The starting design is a nanobody that rests all three CDR loops on a mostly helical patch of ribosomal protein uL29 from Chloroflexota. The structures and binding outcomes here all come from computation, and none has been checked by experiment.

Target: MKAHDVWEMTPEEIQNRLDDAHAEFFNLRFQFSTGQMRNSARLGQMRREIARLNTILRAKQLQQTQRQGTE

Starting nanobody: QVKLEESGGGSVQTGGSLRLTCAASGRTFDDYAMGWFRQAPGKEREFVSGIRYFSDSTGYADSVKGRFTISRDNAKNTVDLQMNSLKPEDTAIYYCAAALYFGALKRPSGVKYWGQGTQVTVSS

A model of the two together, with the target as the first chain:
């Protein structure tokens, strides 16, 4: 998913998509390590997706904390 | 916005087969988890099958495992449901569904985009 599209998601939606991606990444790593999966390109693609989701989620959470922290 | 259109519904005898197709238009199709739900008369919409957006791994309701196969073609922006060994209890309106993550497909409320539905009728 492109960064522009992730920015349109809510923090909750991003977190849920991230949780799914982590579970799937774990399963793909297991399949790769046991020889059940031959194409490691999917691991790289998913790693990049997870990194993108984390980066944008952290940025959105920081914006929320800065707004709420103004007392 | 994503628009979903189902096709391939119809009437078939018990033991028969049908292939449903969901054509998607709009935003990048391969960014969504895709699935099928169905609604029998007097019942709530229920999950039938789903396919993940990234690995293409699949999930099935227990009632359809071994009989139904979901697949996606990102080049054509389609999701197919091959339904074999059909039973009268499979009679329902079948809906194509798109969601931001696979876990959202477990309930109708997690679906972001719905198709219009296609009728499947299985006679004894």
């Amino acid at each position: 998913m492109k960064a522009h599209d992730v920015w349109e998601m809510t923090p909750e939606e991003i977190q849920n998509r991230l949780d799914d991606a982590h579970a799937e990444f774990f399963n793909l790593r297991f399949q790769f390590s046991t020889g059940q999966m031959r194409n490691s390109a999917r691991l790289g693609q998913m790693r990049r997706e997870i990194a993108r989701l984390n980066t944008i989620l952290r940025a959105k959470q920081l914006q929320q904390t800065q707004r709420q922290g103004t007392e | 916005q994503v628009k979903l259109e189902e096709s391939g519904g119809g009437s078939v005898q018990t033991g028969g087969s049908l292939r449903l197709t969901c054509a998607a238009s709009g935003r990048t199709f391969d960014d969504y988890a895709m699935g099928w739900f169905r609604q029998a008369p007097g019942k709530e919409r229920e999950f039938v099958s789903g396919i993940r957006y990234f690995s293409d791994s699949t999930g099935y309701a227990d009632s359809v495992k071994g009989r139904f196969t979901i697949s996606r073609d990102n080049a054509k922006n389609t999701v197919d449901l091959q339904m074999n060994s059909l039973k009268p209890e499979d009679t329902a309106i079948y809906y194509c569904a798109a969601a931001l993550y696979f876990g959202a497909l477990k309930r109708p409320s997690g679906v972001k985009y719905w198709g219009q539905g296609t009728q499947v009728t299985v006679s004894s």

Residues are numbered sequentially along each chain, without an antibody scheme. In CDR1, R27 forms a salt bridge with target D5, and D31 lies against target M1. In CDR2, Y53 hydrogen-bonds to target R17, F54 rests on target Q45, M46 and E49, and R52, S55 and S57 engage target E24. In CDR3, L100, Y101 and F102 cover the target helix from E13 to D20. Every swap is made in the binder, and each mutant is compared with the parent, the best design up to that point.

Q: Does T28S+D30S+Y53F reduce the binder's predicted affinity?

A: No, it raises it, and this mutant becomes the parent. Without its hydroxyl, residue 53 loses the hydrogen bond to target R17, but the ring now lies against target D20, A21 and E49 as well as R17. R52 and S57 release target E24. Positions 28 and 30 make no lasting contact before or after. Broader ring contact may help, but the swaps cannot be credited separately.

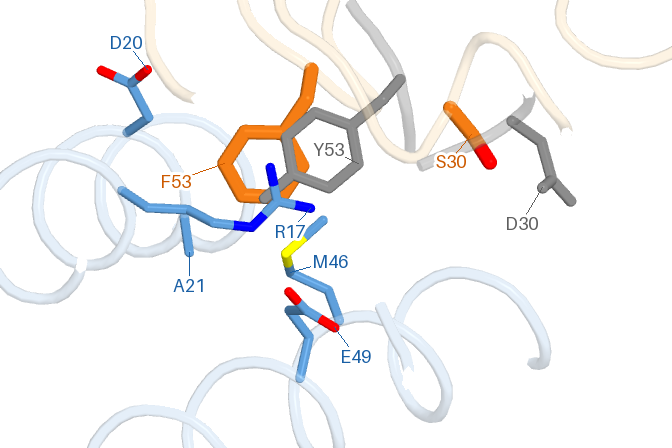
Y53F and D30S with target R17, D20, A21, M46 and E49, showing old side chains in gray, new ones in orange and target residues in blue. These views use one predicted model apiece and draw its polar contacts as dashes; the text counts only contacts that most of the models share.

Q: Would F53Y+F102V+G103L+G110A likely compromise the hold on the target?

A: Unlikely; the predicted hold tightens, making this the new parent. The binder shifts, and the restored Y53 hydrogen-bonds to target D20. In CDR3, V102 keeps the backbone hydrogen bond to D20 and also nestles against it, as F102 did not. L103 grazes target N16, while A110 makes no steady contact. F54 leaves target Q45 and gains D20, A21 and E24. A closer fit around target D20 is a plausible cause.

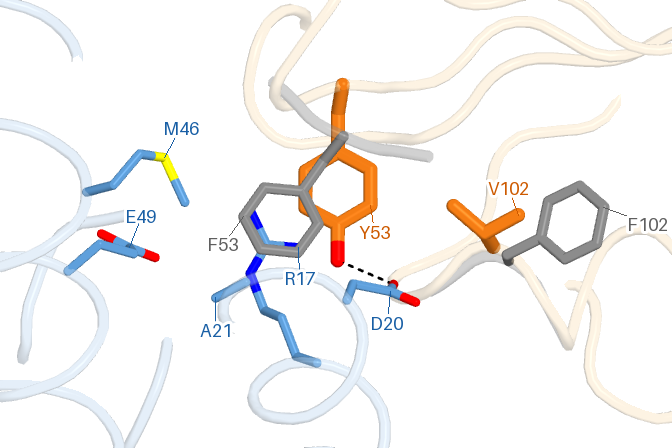
F53Y and F102V with target R17, D20, A21, M46 and E49.

Q: What does S28T+V102F+A110G+K112A do to predicted affinity?

A: It lowers it. F102 retains the backbone bond to target D20 but loses valine's close fit, and F54 also comes off D20. Slight contacts from S28 to target D5 and from K112 to target E13 disappear. R52 gains a salt bridge to D20, which apparently does not compensate.

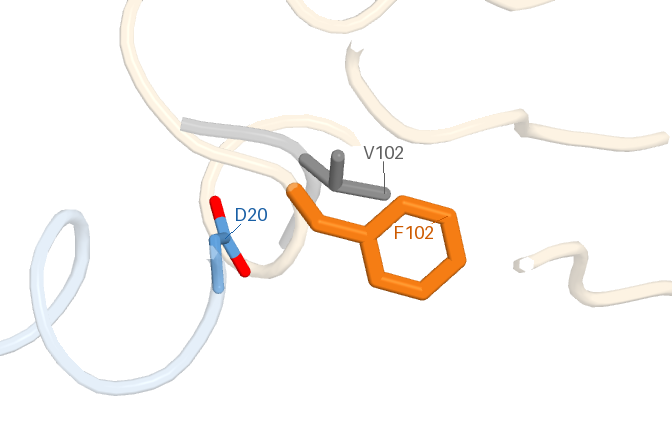
V102F with target D20.

Q: Can R27N out-bind the parent?

A: No, it roughly ties in the prediction, so the parent stays. Neutral asparagine gives up the CDR1 salt bridge to target D5 and finds no replacement. That pair seems to contribute little, as is common for salt bridges exposed to water.

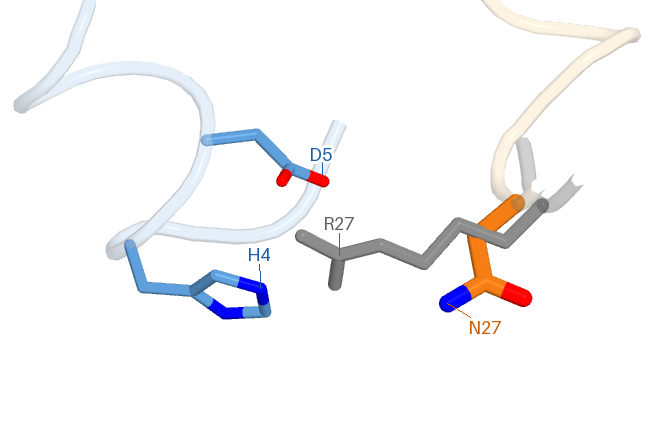
R27N with target H4 and D5.

Q: Which way does predicted affinity move with S28T+S57T+V102F?

A: Downward. T28 loses its slight touch on target D5, and T57 only brushes target E24. Residue 102, Y53 and F54 all stop resting on target D20, and Y53 loses its hydrogen bond there. New bonds from S55 to target E24 and from Y101 to target N16 do not rescue the mutant. The loosening around D20 again looks costly.

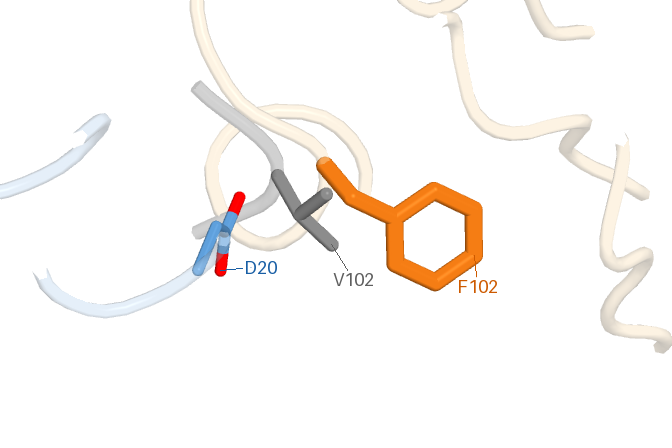
V102F with target D20.

Q: Does S28I+D31W+Y53W+L100W reduce predicted affinity?

A: Yes, sharply, and no reliable binding arrangement emerges. In the parent, D31, Y53 and L100 surround target R17, with D31 against target M1 and L100 against target M9. Three tryptophans may overcrowd this area, though no single swap can be blamed.

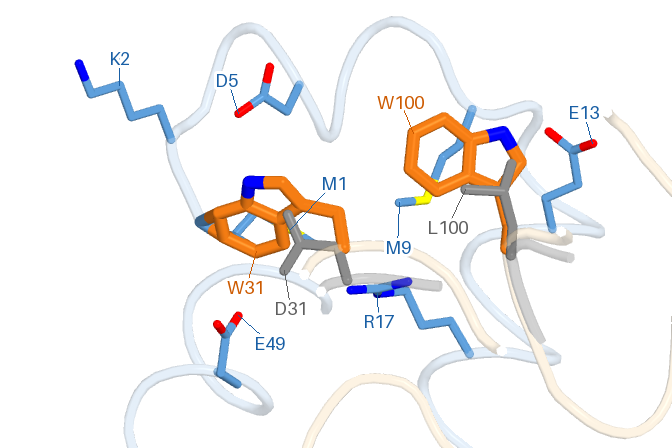
L100W and D31W with target M1, D5, M9, E13 and R17.

Q: Would D31F+Y53F+L100R+Y101S likely weaken the hold?

A: Yes, the predicted hold is far weaker, and the binder's placement is uncertain. The swaps remove the hydroxyl that bonds to target D20 and the Y101 ring that covers target E13 and N16. They also trade a negative charge near target R17 for a positive one, which could repel it.

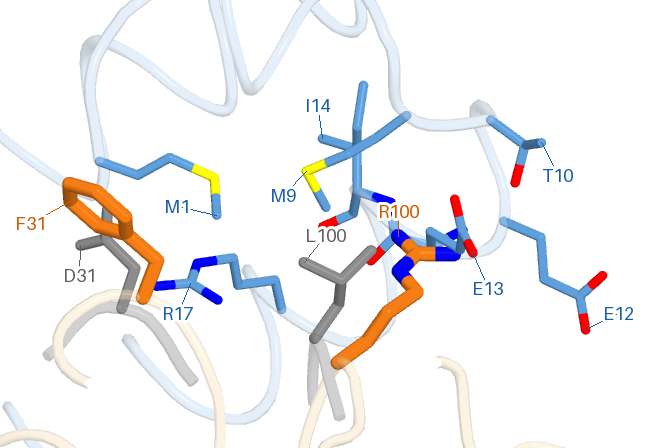
L100R and D31F, laid onto the parent's pose, with target M1, M9, E13 and R17.

Q: How does L103A affect predicted affinity?

A: It leaves it about unchanged, and the parent is kept. L103 only skims target N16, and alanine loses even that. The large side chain appears dispensable here.

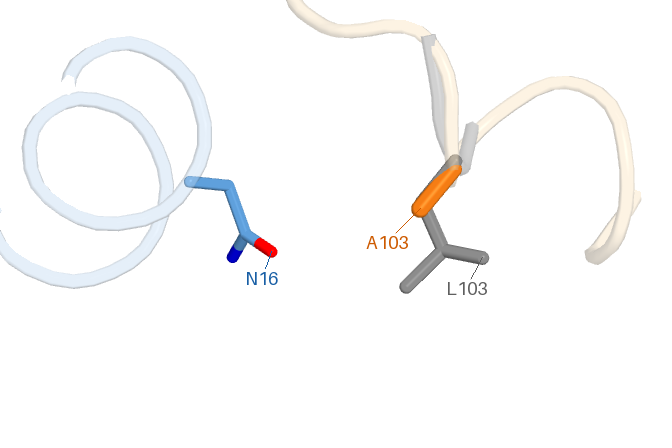
L103A with target N16.

Q: Can V102I outdo the parent?

A: No, it is predicted to fall short. Isoleucine still rests on target D20 and keeps the backbone bond, but Y53 leaves D20 and hydrogen-bonds to target R17 instead. S55 and Y101 gain bonds to target E24 and N16. This lone swap suggests that one extra carbon disturbs the fit around D20, which would also account for phenylalanine's poor showing at 102.

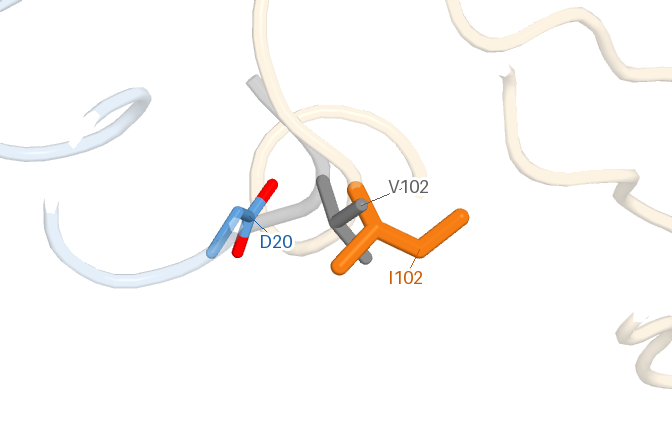
V102I with target D20.

Q: In which direction does Y53H+F54S+V102I+K112Y move predicted affinity?

A: Steeply downward, with no dependable model of the complex. The parent's Y53, F54 and V102 all meet target D20, and all change at once, along with the lysine near target E13. V102I is unfavorable alone, but its share of this larger loss is unknown.

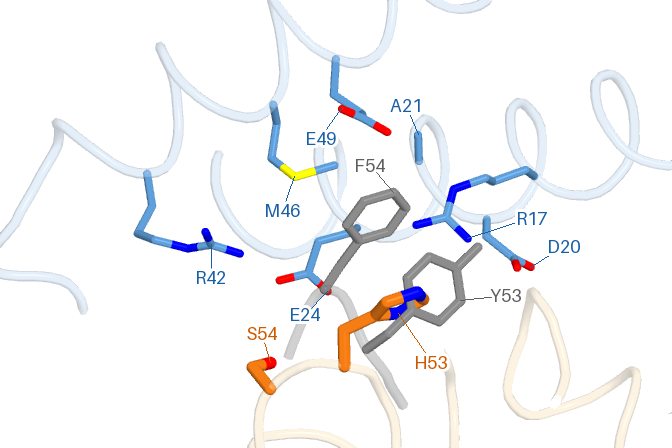
F54S and Y53H, laid onto the parent's pose, with target R17, D20, A21, E24, M46 and E49.

Q: Does R27Y+S28Y+Y101L+V102I lower predicted affinity?

A: Yes, greatly, and the binder cannot be placed with confidence. Losing the salt bridge to target D5 was tolerated before, so suspicion falls on the added CDR1 bulk, the missing ring over target E13 and N16, and isoleucine beside target D20.

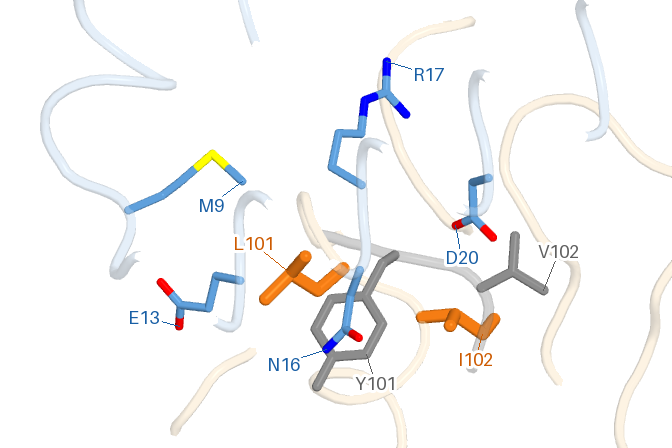
Y101L and V102I with target M9, E13, N16, R17 and D20.

Q: Is S30D+V102F+L105I+K112A likely to compromise the hold?

A: Yes, the predicted hold weakens severely. Positions 30 and 105 have no stable contact either way, and A112 loses the slight touch on target E13. F102, Y53 and F54 no longer lie against target D20, and F54 also leaves target A21. R52 gains salt bridges to target D20 and E24, yet these seem a poor substitute. The contacts do not fully explain so large a drop.

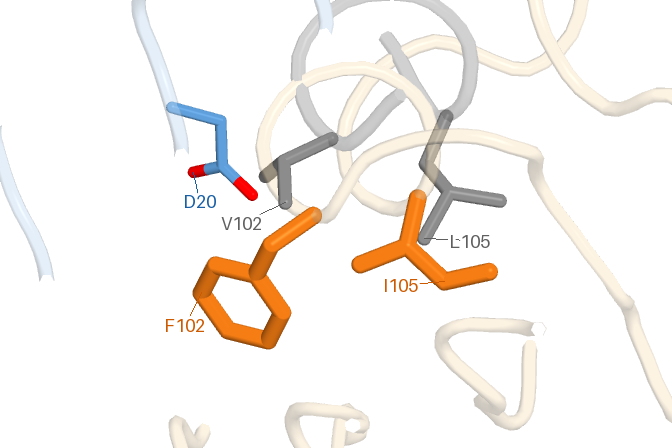
V102F and L105I with target D20.

Q: What happens to predicted affinity with Y53Q+F54K+S55D+Y101T?

A: It falls a long way, leaving no trustworthy pose. Three aromatic rings that covered the target helix from E13 to E24 give way to polar or charged groups. D55 also puts a negative charge near target E24, where repulsion may add to the loss.

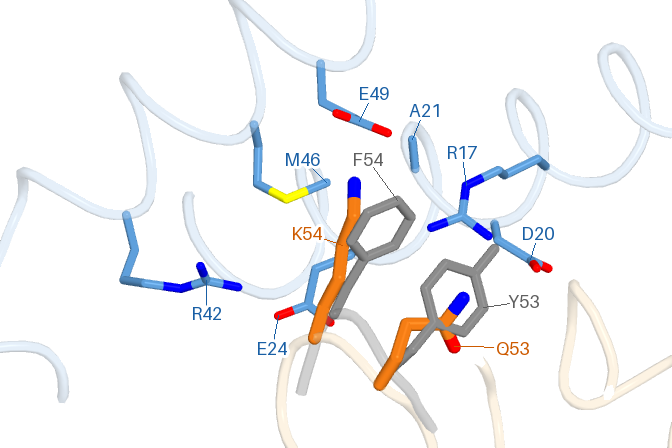
F54K and Y53Q, laid onto the parent's pose, with target R17, D20, A21, E24, M46 and E49.

Q: Can Y53E+F54L+Y101W bind better than the parent?

A: No, it is predicted to fall far short, and its position on the target is unresolved. Glutamate replaces a hydrogen-bond donor to target D20 with a like charge, a possible culprit. The side chains facing target M46 and N16 change shape too, so the cause remains open.

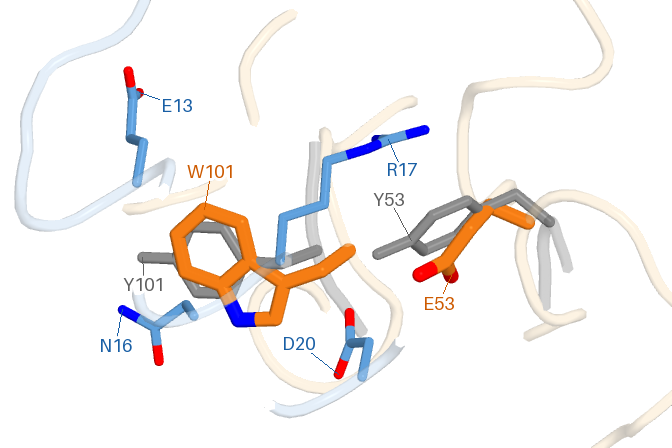
Y101W and Y53E, laid onto the parent's pose, with target E13, N16, R17 and D20.

Q: Where does predicted affinity go with F54S?

A: It stays roughly put, and the parent remains. F54 touches target D20, A21, E24, M46 and E49, and its backbone bonds to target R42. Serine keeps none of this, while R52 gains a salt bridge to D20. That bridge may compensate, or a purely nonpolar ring may earn little among so many acidic residues.

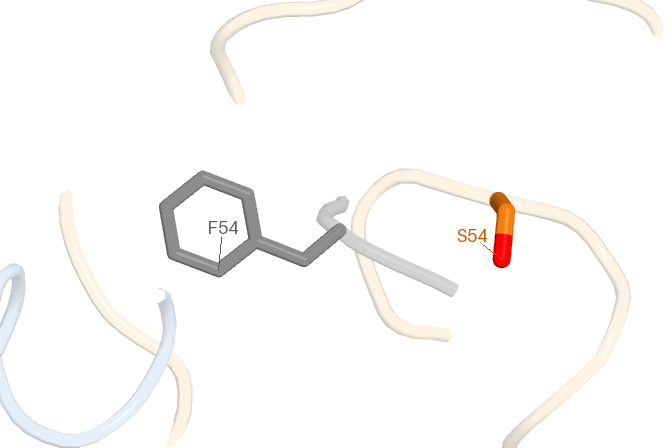
F54S, with the old binder laid onto the new pose and no target residue close enough to draw.

Q: Does F54Y reduce predicted affinity?

A: No, it raises it, and this mutant becomes the parent. Tyrosine keeps the ring's contacts and the backbone bond to target R42, and adds hydrogen bonds to target R17 and E49. A hydroxyl can both donate and accept, which suits these oppositely charged partners. Since serine brought no gain, the benefit probably depends on the ring holding the hydroxyl within their reach.

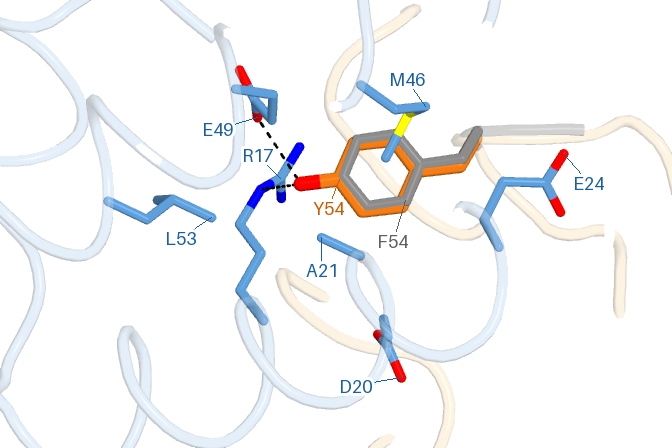
F54Y with target R17, D20, A21, E24, M46, E49 and L53.

Q: Would L100N likely loosen the hold?

A: Yes, the predicted hold is much weaker. Asparagine still touches target M9, adds M1 and keeps the backbone bond to target R17. However, the binder shifts, and Y54 loses its bond to R17 and its contact with target D20 and A21. A polar amide probably suits the methionines less well than leucine does, with effects that reach CDR2.

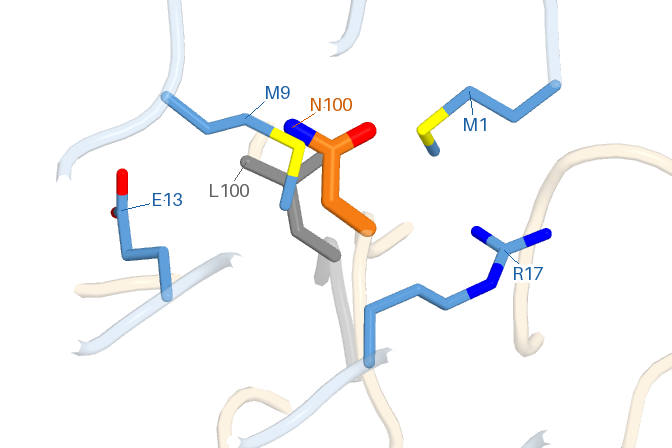
L100N with target M1, M9, E13 and R17.

The best design overall is the F54Y mutant, which differs from the start by T28S+D30S+F54Y+F102V+G103L+G110A. It is predicted to bind far better than the start, with a confidently modelled interface.

Final nanobody: QVKLEESGGGSVQTGGSLRLTCAASGRSFSDYAMGWFRQAPGKEREFVSGIRYYSDSTGYADSVKGRFTISRDNAKNTVDLQMNSLKPEDTAIYYCAAALYVLALKRPSAVKYWGQGTQVTVSS

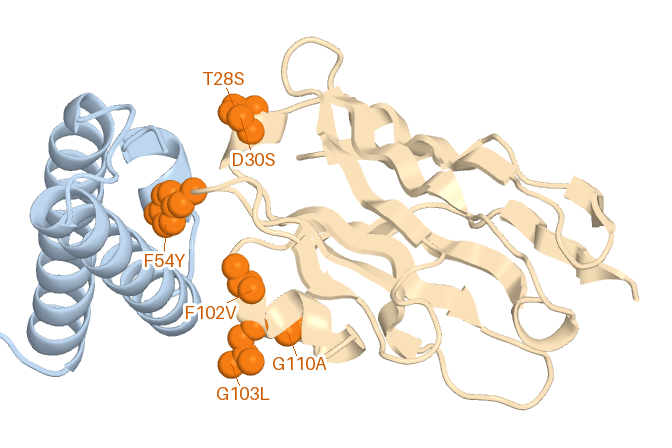
The final complex, with the target pale blue, the binder pale orange and side chains that differ from the start as orange spheres.

The predictions favor a binder that fits closely around target R17 and D20. They prefer tyrosine at 54, bridging target R17 and E49, and compact valine at 102 against D20. Leucine at 100 provides a nonpolar partner for target M9. The best design also keeps Y53 bonded to D20, Y101 over target E13 and N16, D31 by target M1 and R17, and K112 paired with E13, though none of these was tested alone. The side chains at 27 and 103 appear to matter little. The predictions argue against larger residues at 102, asparagine at 100, and replacing several of the central contact residues at once.